Engineer: The target is the ribosomal silencing factor RsfS from Bacteroidales: MDIAKKELETIAMAMLDKRAKNVISLDLRKIGTAIADYFVICNADSTTNVAAICDNIEKEMEEKCGRSVVRMQGKENAFWVIMDYADIVIHIFQTQYREFYRLEDLWADAVKTDYKDDEPDGE

The starting minibinder is: SYKNMSKKEKKKKSQYVELLMELGKLLEKYGVPLSIFKKFIKVFRNPNSSIEEIKELAKEIEEIVKQ

Computed backbone of the complex, before any changes:
Amino acid sequence: MDIAKKELETIAMAMLDKRAKNVISLDLRKIGTAIADYFVICNADSTTNVAAICDNIEKEMEEKCGRSVVRMQGKENAFWVIMDYADIVIHIFQTQYREFYRLEDLWADAVKTDYKDDEPDGE
Amino acid sequence: SYKNMSKKEKKKKSQYVELLMELGKLLEKYGVPLSIFKKFIKVFRNPNSSIEEIKELAKEIEEIVKQ
């Protein structure tokens, strides 16, 4: 199994557990960009929830993958949090900022994976 | 992939992350025009961007947003 797949799924599940919206990963390896092998992107409507998602990612990456974030920017205001895991760079936006800047559209040629919550247990 | 990168390549990648985080700081403090945001993100797509290009872009953002 691809180690990056496990780490990407850990990040995505940590996002979804805190009710992140529009959770995707972008595989950048065939593009050959300098910044990362992967992006993981989500958004949330409140800055409080953006910060909670960030905290949960750190927790789950430590517990399940044994990885600590290298550096991070933007958590205090939580408009756009950037988490550097070296080969993976994570972007957590407040919804207004994601909709305005549309970061993922600048990477439309990347291989995209969408992550969704489990189907409801019933109606 | 990252694991196969030389120390020089890893350092360049780290500089790109630093630039991205500076863009994040400017966006928080001042806002960043969409055209400037797109210009800087295209640097991260291009593995052949030079350190000089990175420095020029950082200077340009600072000039535009601080007035």

All structures here are modelled, so every effect on binding is a prediction, not a measurement.

What does G24→T + K25→S do to the binder?

Analyst: It is predicted to bind far worse. G24 only grazes the target's Q73 and W80, whereas threonine presses against W80 and I82, and binder L20 and L23 lose their hold on W80. Serine also gives up most of K25's contact with target Q73. Crowding at 24 is plausible, but this pair cannot separate the effects.

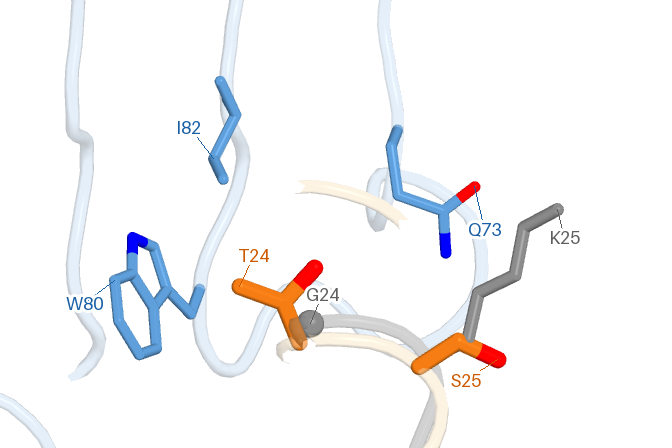
G24→T + K25→S beside target Q73, W80 and I82, with old side chains gray, new ones orange and target residues blue. Each close-up shows one of several predicted models, with close polar atoms joined by dashes; some don't hold up in repeat predictions, and the text doesn't count them.

Engineer: How about E28→F + F37→M?

Analyst: That comes out far behind in the prediction. In the template, our best design so far, E28 hydrogen-bonds to target Q73, and F37 rests against target W80, Y101, L103 and L106. The variant cannot be placed reliably, so it is only an inference that the polar bond or the ring's packing is missed.

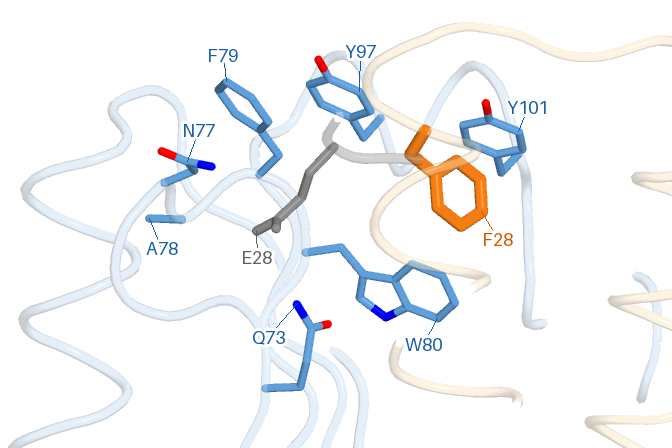
E28→F, overlaid on the template's pose, with target Q73, N77, F79 and W80.

Engineer: And G24→H alone?

Analyst: The modelled interaction gets much weaker. No dependable pose emerges, but glycine lies close to target Q73 and W80, and there is probably no room for a ring on that face of the binder's first helix.

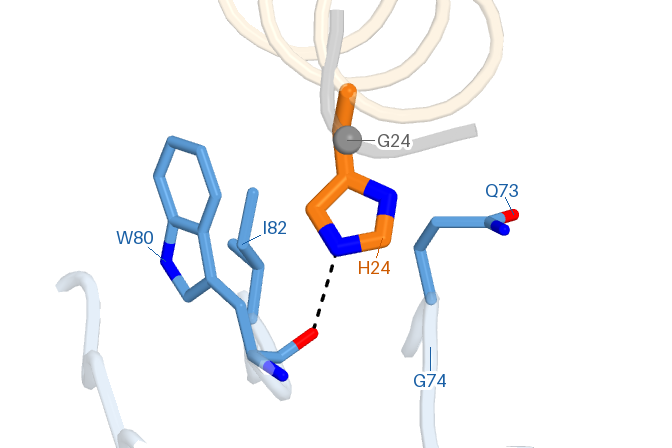
G24→H with target Q73, G74, W80 and I82.

Engineer: What happens with L27→E + V32→K?

Analyst: It underperforms badly in silico. L27 sits among the target's aromatic W80, Y97 and Y101, while V32, in the following loop, makes a backbone hydrogen bond to Y101. A charge among those rings is probably costly, though the variant's pose is too uncertain to confirm it.

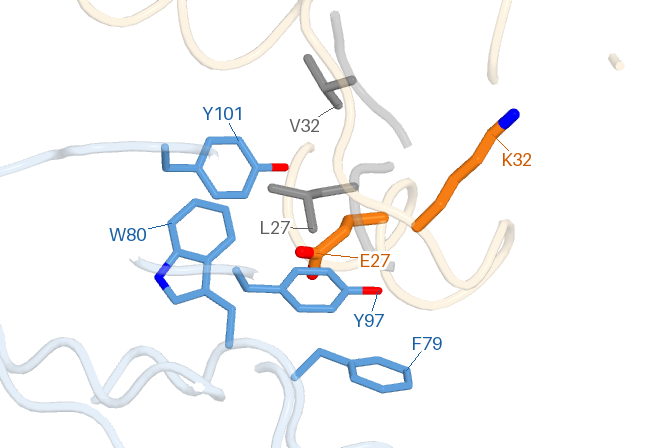
L27→E + V32→K with target F79, W80, Y97 and Y101.

Engineer: What about I41→M + F44→L, in the second helix?

Analyst: This pair is predicted to improve binding, and it becomes the template. Methionine keeps isoleucine's contacts with target L103, L106 and W107. Leucine, like phenylalanine, touches target I35 and makes a backbone hydrogen bond to T33. Elsewhere, binder L20 reaches target H91, and binder R45 and P47 reach T33. The new hydrophobic shapes may settle in better, but neither swap can be credited alone.

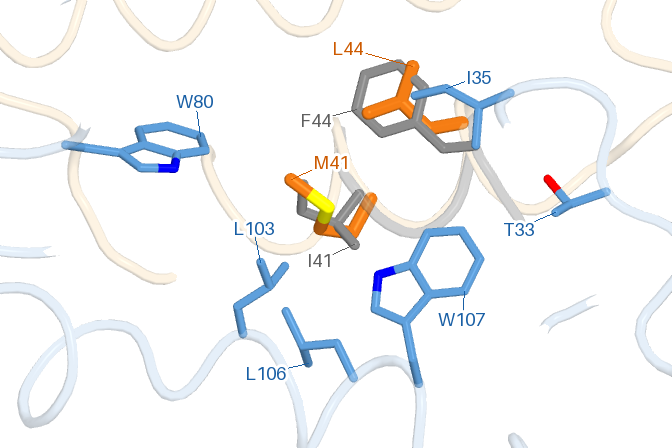
I41→M + F44→L with target T33, I35, L103, L106 and W107.

Engineer: How does K13→M fare?

Analyst: Predicted binding is about the same, so the template stays. K13, in the first helix, forms a salt bridge with target D84 and hydrogen-bonds to the backbone of I35 and A86. Methionine instead lies against target A34, I35 and A36, while binder Y2 gains a backbone bond to target D37. The exchange appears to balance out.

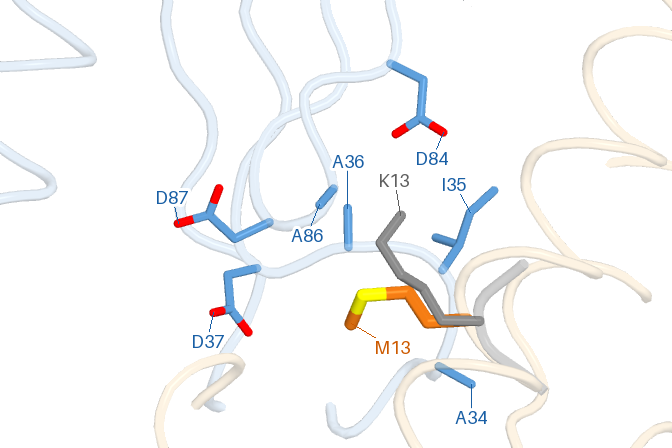
K13→M with target A34, I35, A36, D84 and A86.

Engineer: And R45→V?

Analyst: It is predicted to bind worse. From the second helix, arginine reaches target I31 and W107 and pairs with the charge of D109. Valine touches target L106 and W107 but cannot form that salt bridge, which suggests that length and positive charge are useful here.

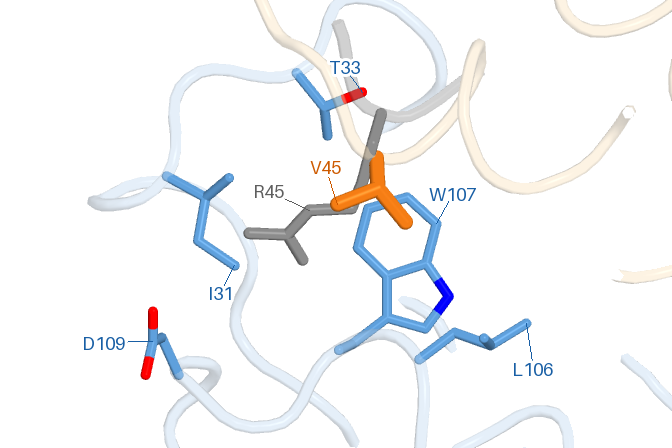
R45→V with target I31, T33, L106, W107 and D109.

Engineer: What does L27→R + L44→Y give?

Analyst: A much weaker modelled interaction, with no trustworthy pose. Arginine brings a charge to where L27 meets target W80, Y97 and Y101, and tyrosine adds bulk and a hydroxyl where L44 meets target I35. Both charged replacements of L27 fit a need for a nonpolar residue, but each comes with another swap.

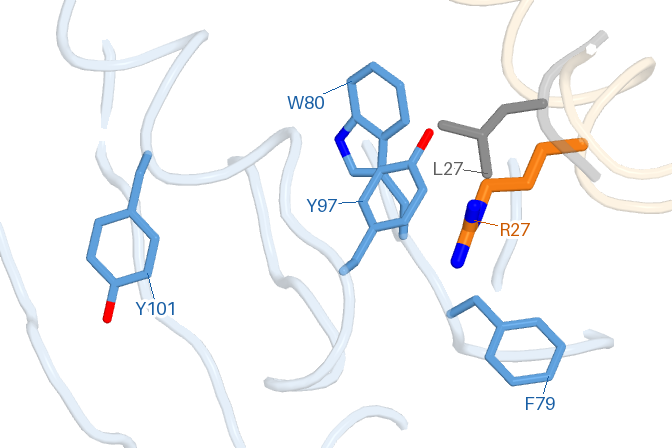
L27→R with target F79, W80, Y97 and Y101.

Engineer: How about L23→D + E28→D?

Analyst: It is predicted to impair binding severely. L23 leans on target W80, whereas aspartate there finds no lasting partner, and binder L20 loses W80 as well. D28 bonds to the backbone of W80 in place of E28's bond to target Q73. Losing hydrophobic cover over the tryptophan is a likely cost.

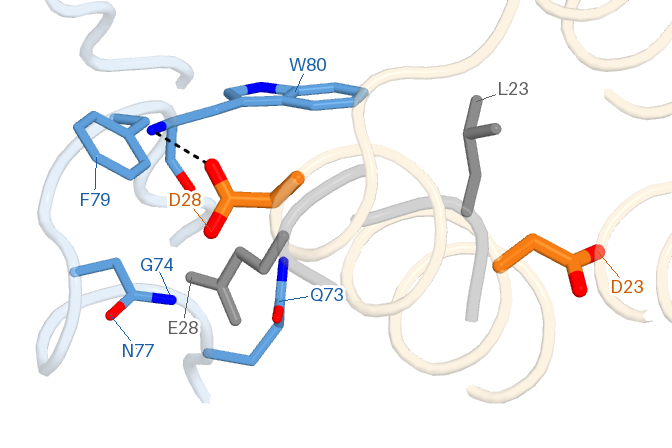
L23→D + E28→D with target Q73, N77, F79 and W80.

Engineer: What about K13→N + V17→Y?

Analyst: That variant falls far behind in the prediction. Asparagine keeps a bond to the backbone of target I35 but loses the salt bridge to D84. Tyrosine touches target R71 and D84, as valine does. Farther along the helix, binder M21, L27 and E28 lose contacts with target M72, Y97 and Q73, respectively, so the large ring may be nudging the helix out of place.

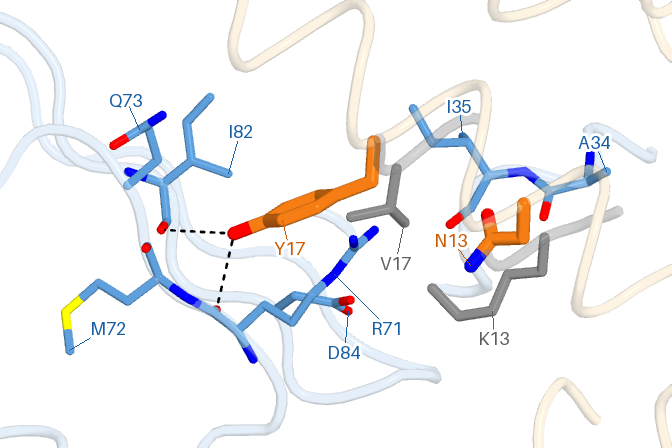
K13→N + V17→Y with target A34, I35, R71 and D84.

Engineer: And K13→A?

Analyst: It ties with the template in silico and is not kept. Alanine retains only the contact with target I35, while binder Y2 picks up target D37 and D87. As with methionine, lysine's polar bonds seem dispensable.

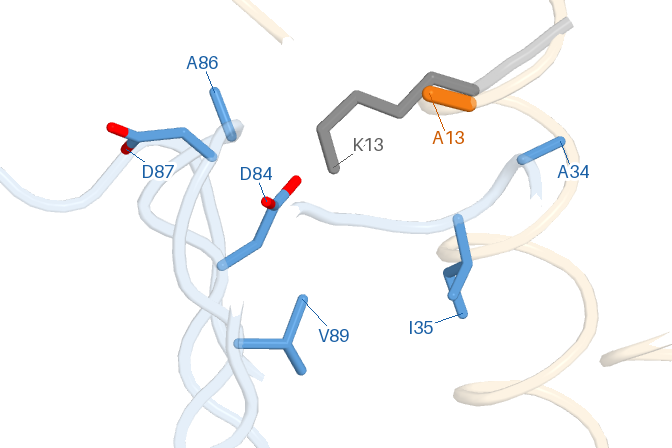
K13→A with target I35, D84, A86 and D87.

Engineer: What does E28→D do by itself?

Analyst: The modelled interaction hardly changes, and the template stands. The shorter acid still hydrogen-bonds to target Q73. That points to L23→D, alone or in combination, as the source of the earlier pair's large loss.

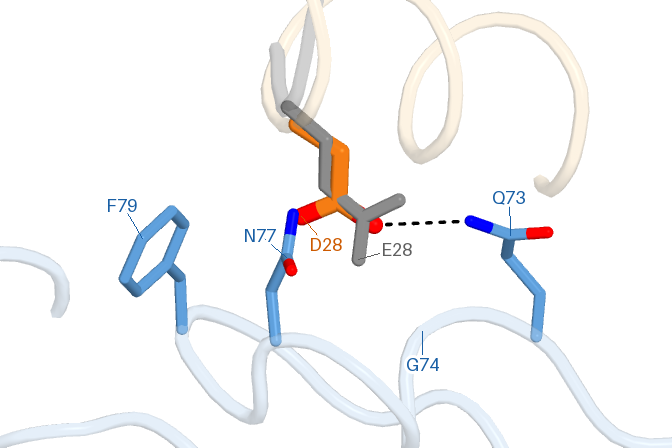
E28→D with target Q73, G74, N77 and F79.

Engineer: How does K13→A + Y16→K fare?

Analyst: It outperforms the template in silico, and both swaps carry forward. Y16, in the first helix, lies against target A34 and I35. Lysine keeps the I35 contact and adds a hydrogen bond to the backbone of target T33, while A13 again touches only I35. Since K13→A alone is neutral, the gain probably comes from K16, whose long chain can pack while its amine bonds.

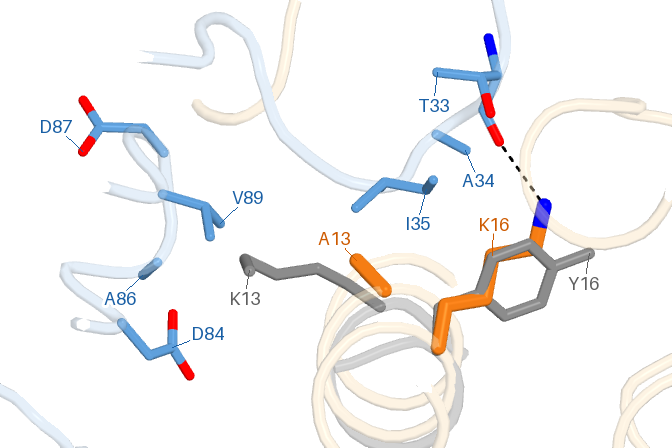
K13→A + Y16→K with target T33, A34, I35 and D84.

Engineer: What happens with K25→S + P47→S?

Analyst: It comes out level in the prediction and is not adopted. The serines only brush the target where K25 rests on its Q73 and the loop residue P47 on its G32. Binder E28 gains contacts with target N77 and F79, perhaps compensating. Although the template has changed, this makes G24→T the likelier problem in the first variant.

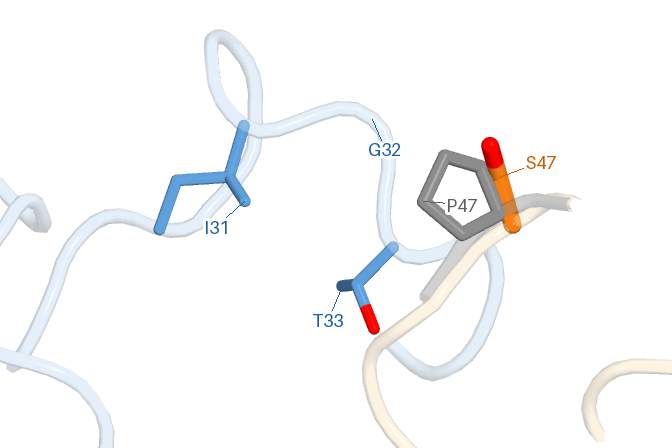
P47→S with target I31, G32 and T33.

Engineer: And A13→R?

Analyst: It is predicted to bind about equally well, so alanine stays. Arginine extends the contact from target I35 to A34 and A36 and forms a salt bridge with D37. Added contacts need not bring a gain, possibly because ordering and desolvating a long charged side chain has its own cost.

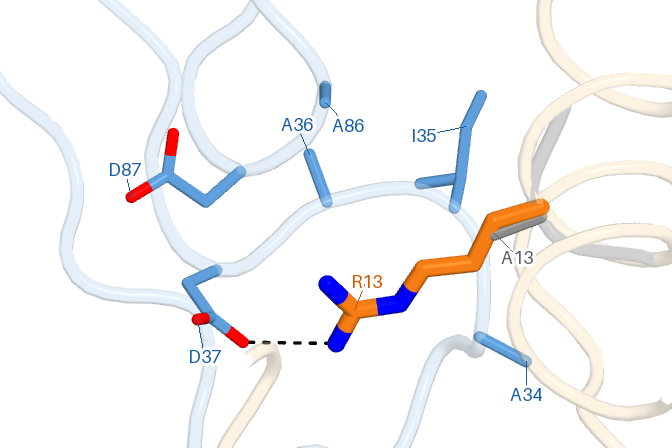
A13→R with target A34, I35, A36 and D37.

Engineer: What about V17→I + E18→Y?

Analyst: The pair is predicted to bind much worse. In this template, V17 sits against target D84, and E18 just skims target R71. Extra bulk or the lost negative charge near that arginine could matter, but without a reliable pose the cause stays open.

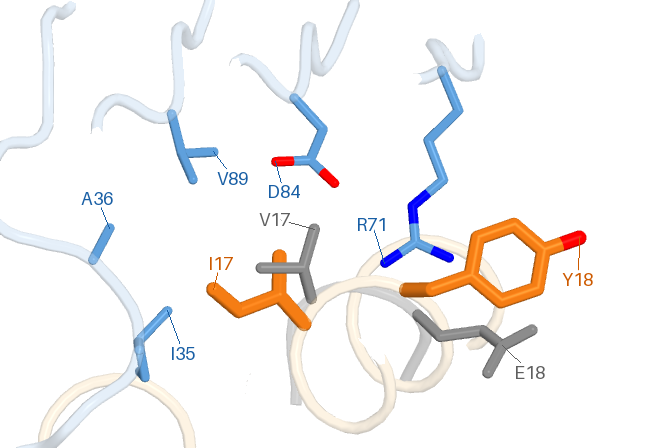
V17→I + E18→Y, overlaid on the template's pose, with target I35, R71 and D84.

Engineer: What does I36→M do?

Analyst: The modelled interaction gets stronger, and this variant becomes the template. Neither isoleucine nor methionine at this second-helix position makes a lasting contact with the target, so the contacts do not explain the gain.

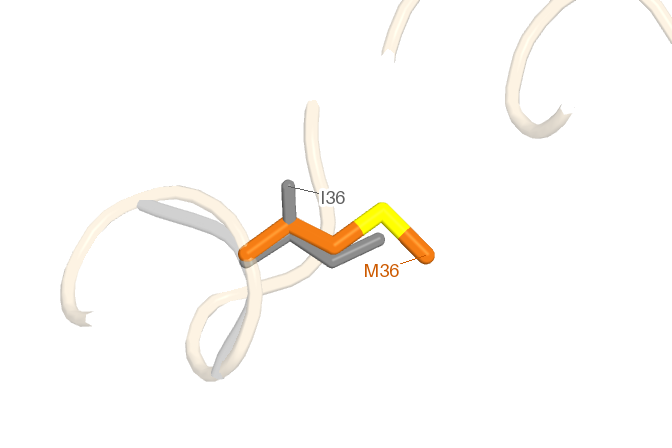
I36→M, with no target residue near enough to be drawn.

Engineer: How about S14→Y + L34→V?

Analyst: It underperforms in silico. Tyrosine keeps serine's hydrogen bonding to target R71 and adds packing there, while binder E18 loses its packing against that arginine. In the second helix, valine touches target F100 and Y101, as leucine does. The shorter side chain may fit less snugly, or tyrosine may displace E18, but the contacts do not settle it.

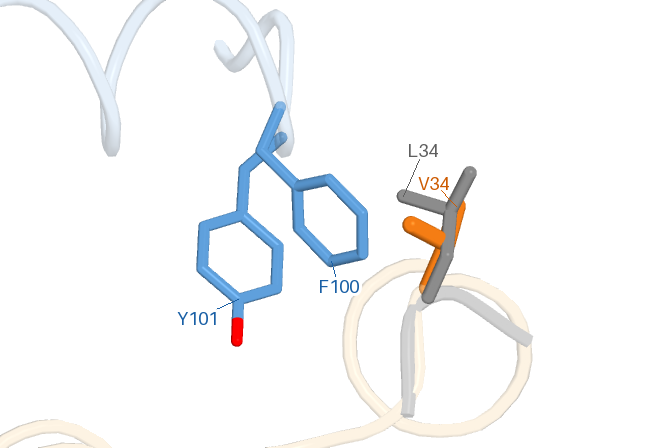
L34→V with target F100 and Y101.

Engineer: Which design is best overall?

Analyst: The one carrying K13→A + Y16→K + I36→M + I41→M + F44→L. It is predicted to bind far better than the start, with a confidently modelled interface. Its sequence is: SYKNMSKKEKKKASQKVELLMELGKLLEKYGVPLSMFKKFMKVLRNPNSSIEEIKELAKEIEEIVKQ

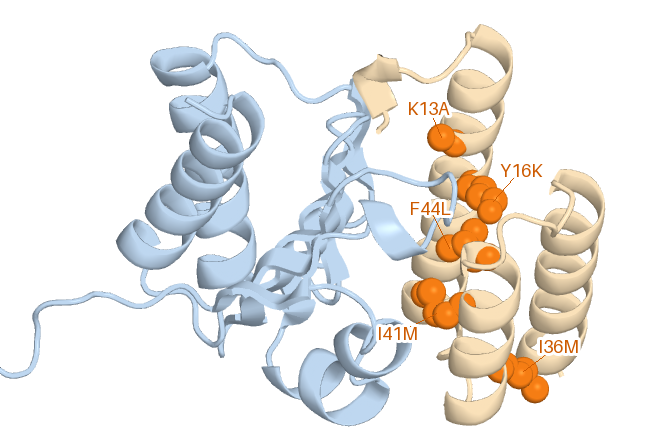
The final complex, with the target pale blue, the binder pale orange and side chains that differ from the start as orange spheres.

Engineer: What does this target want from a binder?

Analyst: The predictions favor hydrophobic cover over the target's W80, Y97, F100, Y101, L103 and L106. Binder L20, L23 and L27 supply it from the first helix, and L34, F37 and M41 from the second. Binder M21 lies on the target's strands, and L44 on its I35. Methionine at 41 and leucine at 44 are favored as a pair, and methionine at 36 helps for reasons unclear.

Around that core, the predictions favor polar side chains with a partner in reach: K16 for the backbone of target T33, R45 for target D109, and an acid at 28 for target Q73. Binder S14 and E18 engage target R71. Position 13 accepts alanine, lysine, methionine or arginine.

They also favor keeping glycine at 24, close to target W80, and disfavor trading R45 for valine. On the less direct evidence of paired swaps, they argue against charges at 23 and 27, extra bulk at 17 and 18, and giving up the ring at 37.